The target is an HTH araC/xylS-type domain-containing protein from Atopobiaceae.

Target sequence: MPGREEVARRAREVLLADLSRHPTIPELARACGTSPTVLKEAFREEFGMPVYQWARRRRMIAAARLLARTDLPVADVARALGYANASKFARAFASCLRMSPTAFRERYRPRAGAGLPRS

Starting minibinder sequence: MEEKAKKLFEKYEEILKEVEEGKVPVSELNDKLQNLIPEVNELIAEGSEKNIDVSELDEVFDDLAEIQILLKDENFEKNFSKYLKKASQ

Predicted structure:
Amino acid sequence: MPGREEVARRAREVLLADLSRHPTIPELARACGTSPTVLKEAFREEFGMPVYQWARRRRMIAAARLLARTDLPVADVARALGYANASKFARAFASCLRMSPTAFRERYRPRAGAGLPRS
Amino acid sequence: MEEKAKKLFEKYEEILKEVEEGKVPVSELNDKLQNLIPEVNELIAEGSEKNIDVSELDEVFDDLAEIQILLKDENFEKNFSKYLKKASQ
């Protein structure tokens, strides 16, 4: 049977393979060759948080990338990460990044023609 | 472009060291992140336009965004130490 560290890393790989998919704990445990109980314990021990919280955080990092690099509407970013509506996505994003998706885009998109910072 | 990337990687590695050591104020680290993230995105955009492999810069962006989230997490110091140990393994 796989050790707890390997189970946790396997679960991470499954989650990262398709961030638009929101698997249930039983589905994830099956993919990792383990039980839901062992999966939850191994994941929390390895990553310091529950599976759902970790996955949400990774989706928000992926969202941050899309917001900073593309002009995709917020609704399309939400859809790309498996959220049914933009309002739910925006609340999850703000919970993680402490700013709205629009504010994040405005702050972190590449600046056109920006000069050096002034002293 | 390679000189810009080298400088970015140096800044990124300095941030990782400062976070690990815990001697730099969180506000200073956050300021560094807010300045570096746009620089990384600009270089990614430049490299992508030129069809240059930007995968290392993508990893830097993801790490910087994750550090930003962790710095705002009430359990930051405990959780970050775990992440550092995994990166070194």

Every structure and effect described here comes from comparing computer predictions, and none has been measured.

## Trial 1: position 70

Is my colleague right that L70Y should bind more poorly than the template, the best design so far?

Yes, predicted binding falls. The substitution puts a larger, more polar side chain in the binder's third helix, but neither version can be placed reliably on the target, so contacts offer no explanation. The starting design remains the template.

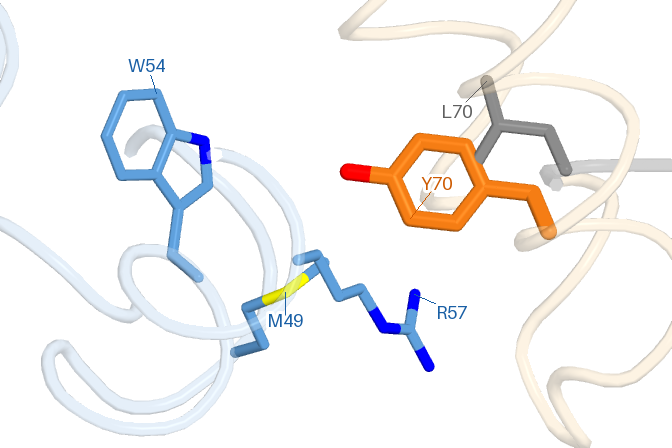
L70Y near target Met49, Trp54 and Arg57, with the old side chain gray, the new one orange and target residues blue. Only one of the repeated predictions is pictured each time, with dashes for its possible hydrogen bonds; the discussion ignores those that don't recur across predictions.

## Trial 2: position 72

Can I order K72E without worrying about losing binding?

Yes, predicted binding holds steady. This reverses a charge in the third helix, but the binder's placement is uncertain both before and after. The template keeps Lys72.

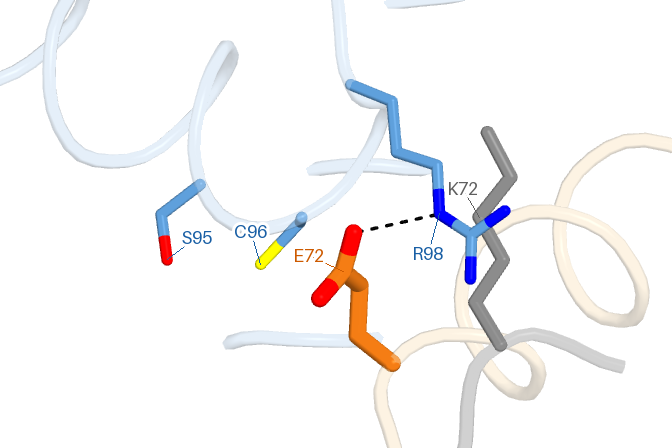
K72E near target Ser95, Cys96 and Arg98, with the old binder overlaid on the new pose.

## Trial 3: position 82

Is binding expected to survive in the K82L variant?

It is predicted to drop. A charged side chain in the fourth helix becomes hydrophobic, and with no dependable pose, the cause is unclear. Lys82 stays.

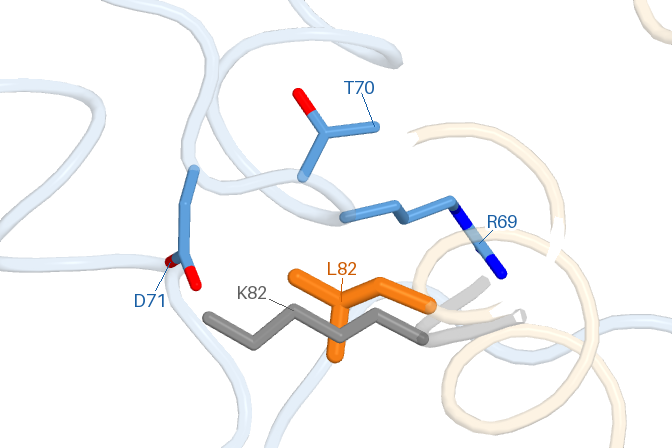
K82L near target Arg69, Thr70 and Asp71, with the old binder overlaid on the new pose.

## Trial 4: position 38

A colleague expects P38Y to weaken binding. Do you agree?

No, it is predicted to bind far more strongly. The binder now takes a defined position, with Tyr38 in its second helix resting against target Tyr108. The aromatic contact probably helps, as may the removal of proline, which lacks the backbone NH that a helix uses for hydrogen bonding. This variant becomes the template.

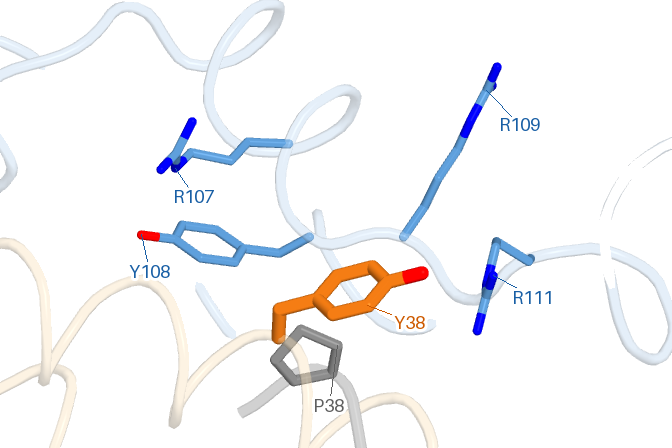
P38Y beside target Arg107, Tyr108, Arg109 and Arg111.

## Trial 5: position 73

Would D73T be a safe substitution to order?

No, predicted binding drops. Asp73, in a binder loop, forms a salt bridge with target Arg57. Threonine cannot pair charges, and it instead touches the target's Leu72 in a different binding pose. Losing the bridge may contribute, but the rearrangement obscures the cause. The template keeps Asp73.

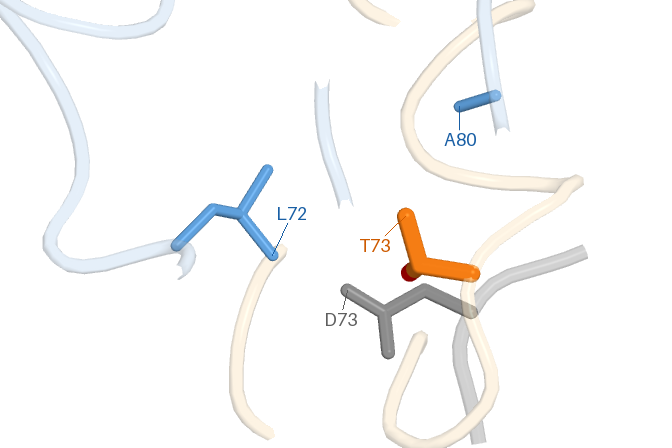
D73T near target Leu72 and Ala80, with the old binder overlaid on the new pose.

## Trial 6: position 34

Does the Q34N variant preserve predicted binding?

No, the model has it reduced. Gln34 in the second helix lies against target Tyr108, while the shorter asparagine hydrogen-bonds to it. A longer side chain covering the ring may be worth more than that bond. Gln34 is retained.

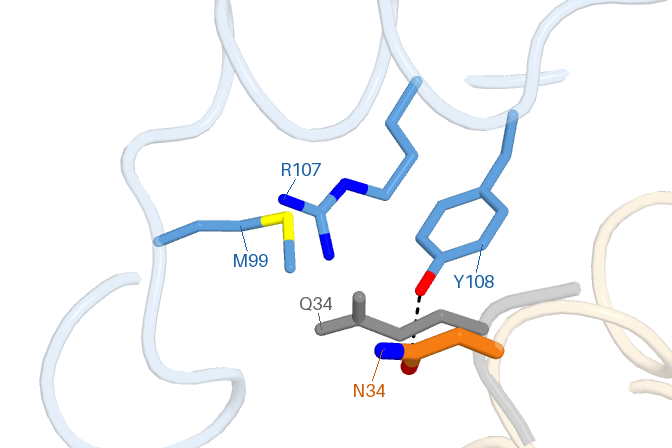
Q34N beside target Met99, Arg107 and Tyr108.

## Trial 7: position 72

Is it true, as my colleague thinks, that K72L should bind less well than the template?

No, predicted binding is stronger. Lys72 sits against target Arg98, and leucine keeps that contact while adding a backbone hydrogen bond to it. Removing a positive charge beside arginine plausibly helps, although glutamate made no difference here before the binder had a defined pose.

Elsewhere, binder Ile69 leaves target Ile61, the bridge from binder Asp73 to target Arg57 disappears, and binder Lys86 is no longer near the like charge of target Arg12. K72L joins the template.

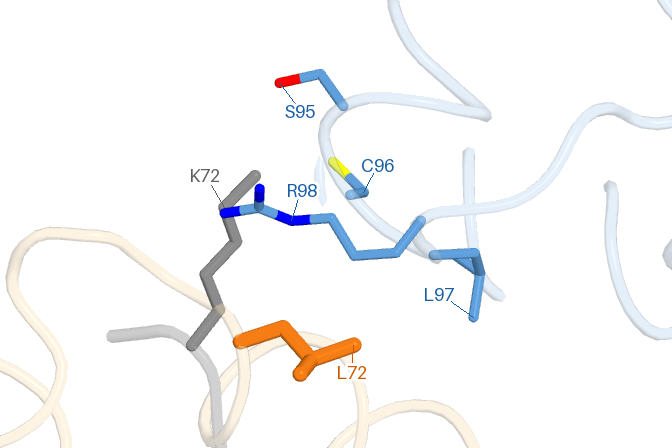
K72L beside target Ser95, Cys96, Leu97 and Arg98.

## Trial 8: positions 58, 65 and 87

Can I order D58E+A65V+A87Q without risking binding?

Yes, binding is predicted to improve. In the third helix, Ala65 only grazes target Leu97, whereas the bulkier valine settles against target Ile61 and Ala64. Asp58 contacts target Arg65 and forms a salt bridge with Arg69, while glutamate just brushes Arg65. Position 87 in the fourth helix makes no lasting contact in either form.

Binder Leu72 also gains target Leu97, and binder Glu66 loses target Arg57. Better hydrophobic filling is a plausible reason for the gain, but no substitution is tested alone. All three enter the template.

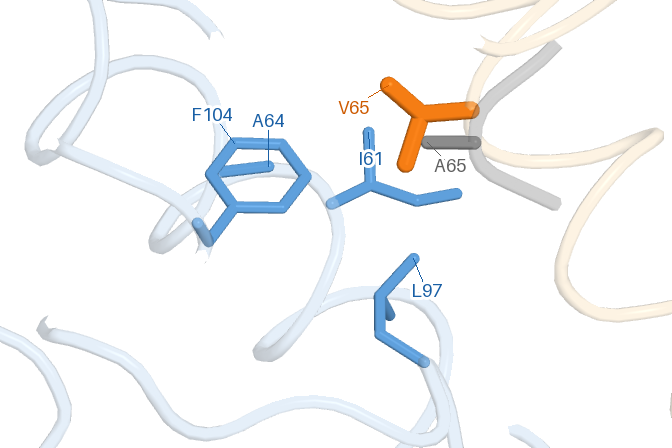
A65V beside target Ile61, Ala64, Leu97 and Phe104.

## Trial 9: position 70

Is predicted binding maintained with L70F?

Yes, it is essentially preserved in the model. Leu70 hardly reaches target Arg57, while phenylalanine lies against both Arg57 and Met49. Binder Glu42 loses its contact with target Arg111, which may offset the gain. The template keeps Leu70.

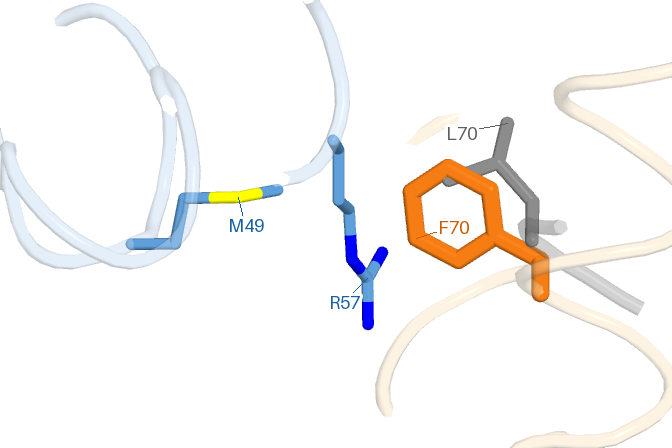
L70F beside target Met49 and Arg57.

## Trial 10: position 44

My colleague suspects that I44D binds more poorly. What is your opinion?

The prediction agrees with your colleague. Ile44 in the second helix rests against target Arg69. Aspartate keeps the contact and adds a salt bridge, and binder Phe61 gains target Phe104, so the contacts do not explain the decline. Perhaps isoleucine better suits the arginine's hydrocarbon stem, or aspartate destabilizes the helix. Ile44 stays.

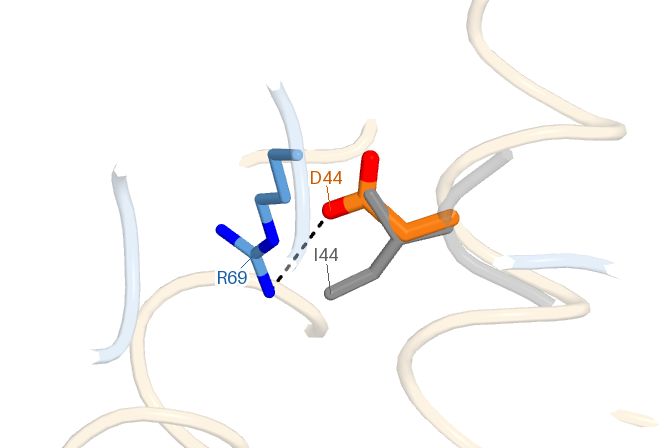
I44D beside target Arg69.

## Trial 11: position 68

Could I order Q68R and expect to keep binding?

Yes, predicted binding holds level. Gln68 in the third helix leans on target Leu97, while arginine hydrogen-bonds to that residue's backbone. Binder Gln34 gains a hydrogen bond to target Tyr108 and binder Glu66 touches target Arg57, but binder Glu42 loses target Arg111. These exchanges seem to balance, and the template is unchanged.

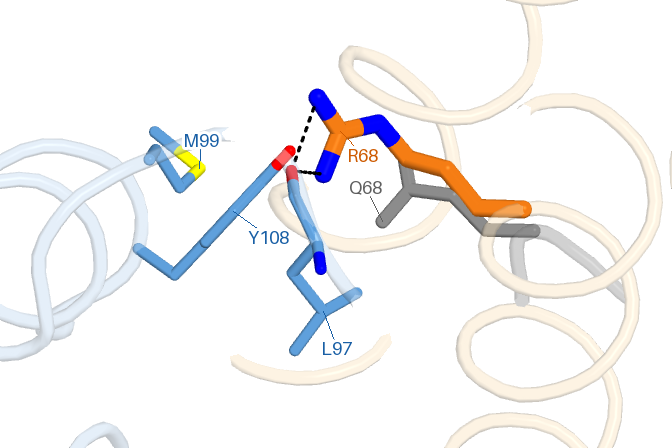
Q68R beside target Leu97, Met99 and Tyr108.

## Trial 12: position 72

Does modelled binding hold up in the L72Y variant?

Yes, it is predicted to be much the same. Tyrosine reproduces leucine's contacts with target Leu97 and Arg98, including the backbone hydrogen bond, and binder Glu66 picks up target Arg57. The site appears to accept either bulky, uncharged side chain. Leu72 remains.

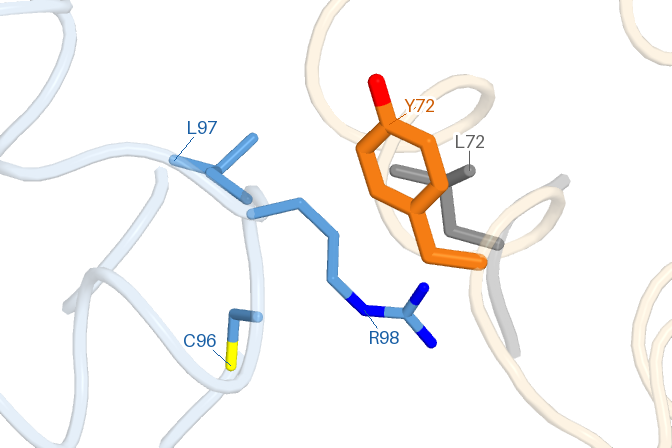
L72Y beside target Cys96, Leu97 and Arg98.

## Trial 13: positions 34, 48 and 70

Is my colleague correct to expect weaker binding from Q34R+S48K+L70F?

No, predicted binding is comparable. Arg34 lies on target Tyr108 as glutamine does, consistent with a long side chain suiting that spot. Ser48 in the second helix has no stable contact, and lysine only skims target Arg69. Phe70 meets target Met49 in place of leucine's faint contact with Arg57. None of the three is carried forward.

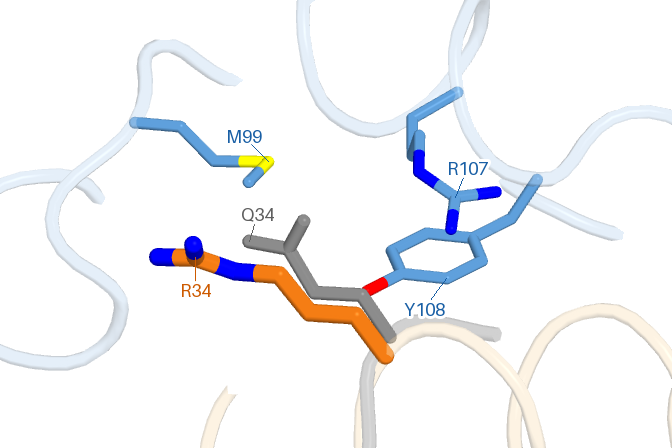
Q34R beside target Met99, Arg107 and Tyr108.

## Trial 14: position 79

Is N79D safe to order?

Yes, binding is expected to stay about level. Asn79 in the fourth helix lightly touches target Gly48, Met49 and Arg57. Aspartate forms a salt bridge with Arg57, which binder Glu66 now also contacts. The bridge may add little because both charges must give up some contact with water. The template keeps Asn79.

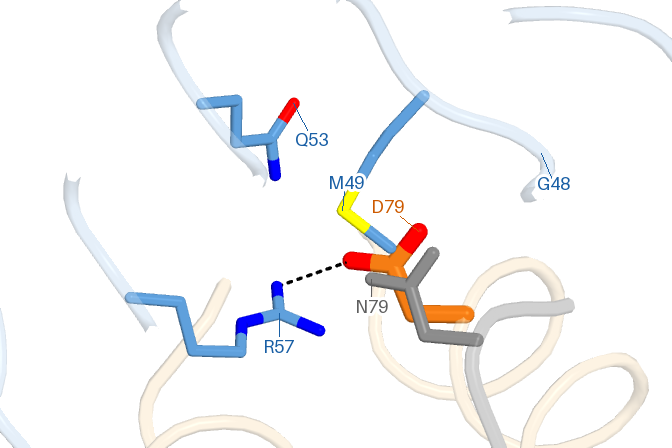
N79D beside target Gly48, Met49, Gln53 and Arg57.

## Trial 15: positions 38, 58 and 62

Is binding predicted to be preserved in Y38F+E58K+D62E?

No, predicted binding falls sharply. Phe38 lacks tyrosine's hydroxyl but keeps target Tyr108 and adds Arg111. Glu62, like Asp62, touches target Ile61 and forms a salt bridge with Arg65. Position 58 trades a slight contact with target Arg65 for one with Arg69, now carrying a positive charge.

The pose shifts, and binder Glu42 loses target Arg111. Repulsion between Lys58 and the arginines is plausible, but the loss cannot be assigned to one substitution. The template stands.

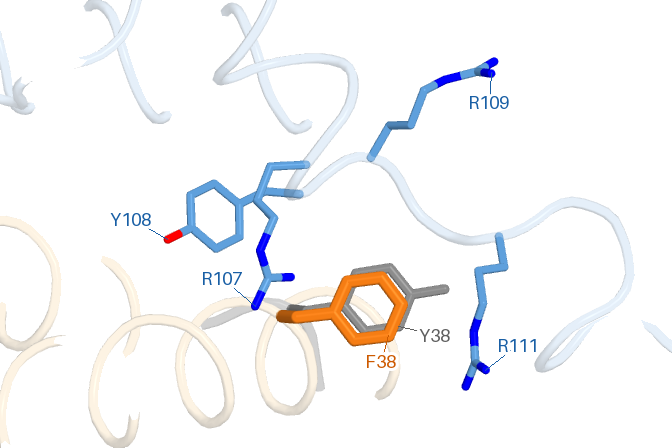
Y38F beside target Arg107, Tyr108, Arg109 and Arg111.

## Trial 16: positions 35, 37 and 79

My colleague thinks N35Q+I37Y+N79W should bind more poorly than the template. Is that so?

Yes, predicted binding is far weaker. In the second helix, Asn35 hydrogen-bonds to target Arg107, while glutamine finds no steady partner. Tyr37 contacts target Tyr108 as isoleucine does. Trp79 loses asparagine's light contacts with the target.

Binder Gln34 gains a hydrogen bond to target Tyr108, and binder Phe61 reaches target Phe104. However, binder Tyr38 comes off Tyr108, and binder Asn41 loses its hydrogen bond to the backbone of target Ala68. The cluster around Tyr108 seems disturbed, though no single substitution can be blamed. None is kept.

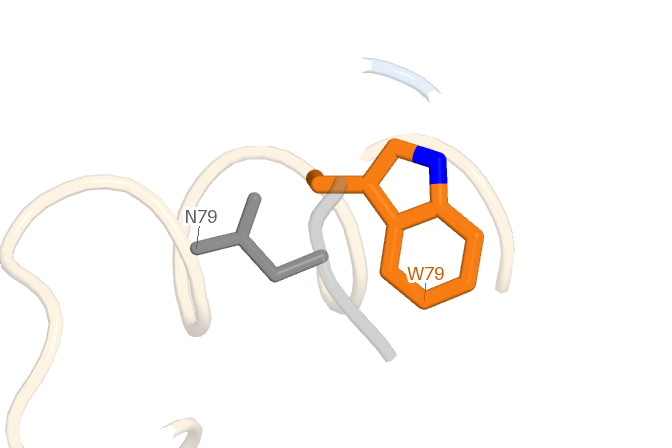
N79W, with the old binder overlaid on the new pose and no target residue close enough to draw.

## What the target favors

The best design comes from trial 8 and carries P38Y+D58E+A65V+K72L+A87Q. It has a confidently modelled interface and is predicted to bind far better than the starting design.

Final sequence: MEEKAKKLFEKYEEILKEVEEGKVPVSELNDKLQNLIYEVNELIAEGSEKNIDVSELEEVFDDLVEIQILLLDENFEKNFSKYLKKQSQ

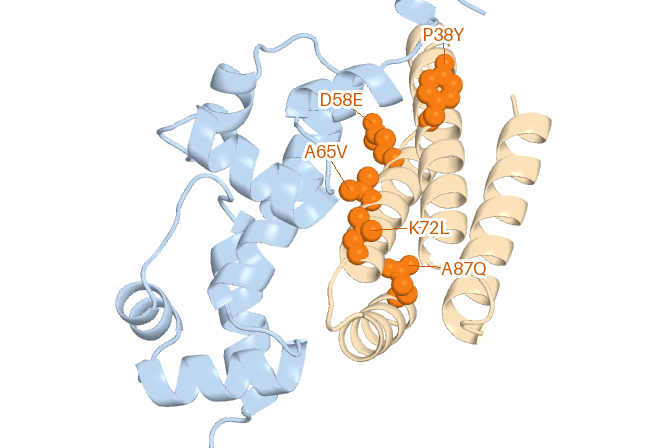
The final complex, with the target pale blue, the binder pale orange and side chains that differ from the start as orange spheres.

The predictions favor a second helix that surrounds target Tyr108, using an aromatic Tyr38, a long side chain at 34 and Ile37. Alongside them, binder Asn35 hydrogen-bonds to target Arg107, Asn41 to the backbones of target Ala68 and Tyr108, and Glu42 to the backbone of target Arg111. Binder Ile44 rests on target Arg69.

On the third helix, they favor hydrophobic side chains. Binder Phe61 and Val65 cover the target patch around Ile61, Ala64 and Ala68, while Ile69 and a leucine or tyrosine at 72 meet target Leu97 and its neighbors. Acidic Asp62 and Glu66 pair with target Arg65 and Arg58, and Lys82 in the fourth helix hydrogen-bonds to the backbones of target Glu45 and Glu46.

The predictions argue against proline at binder position 38, asparagine at 34 and aspartate at 44, and against both Y38F+E58K+D62E and N35Q+I37Y+N79W. Although the target surface is rich in arginine, the added salt bridges at 44 and 79 bring no predicted gain, so close packing appears a better guide than extra charge.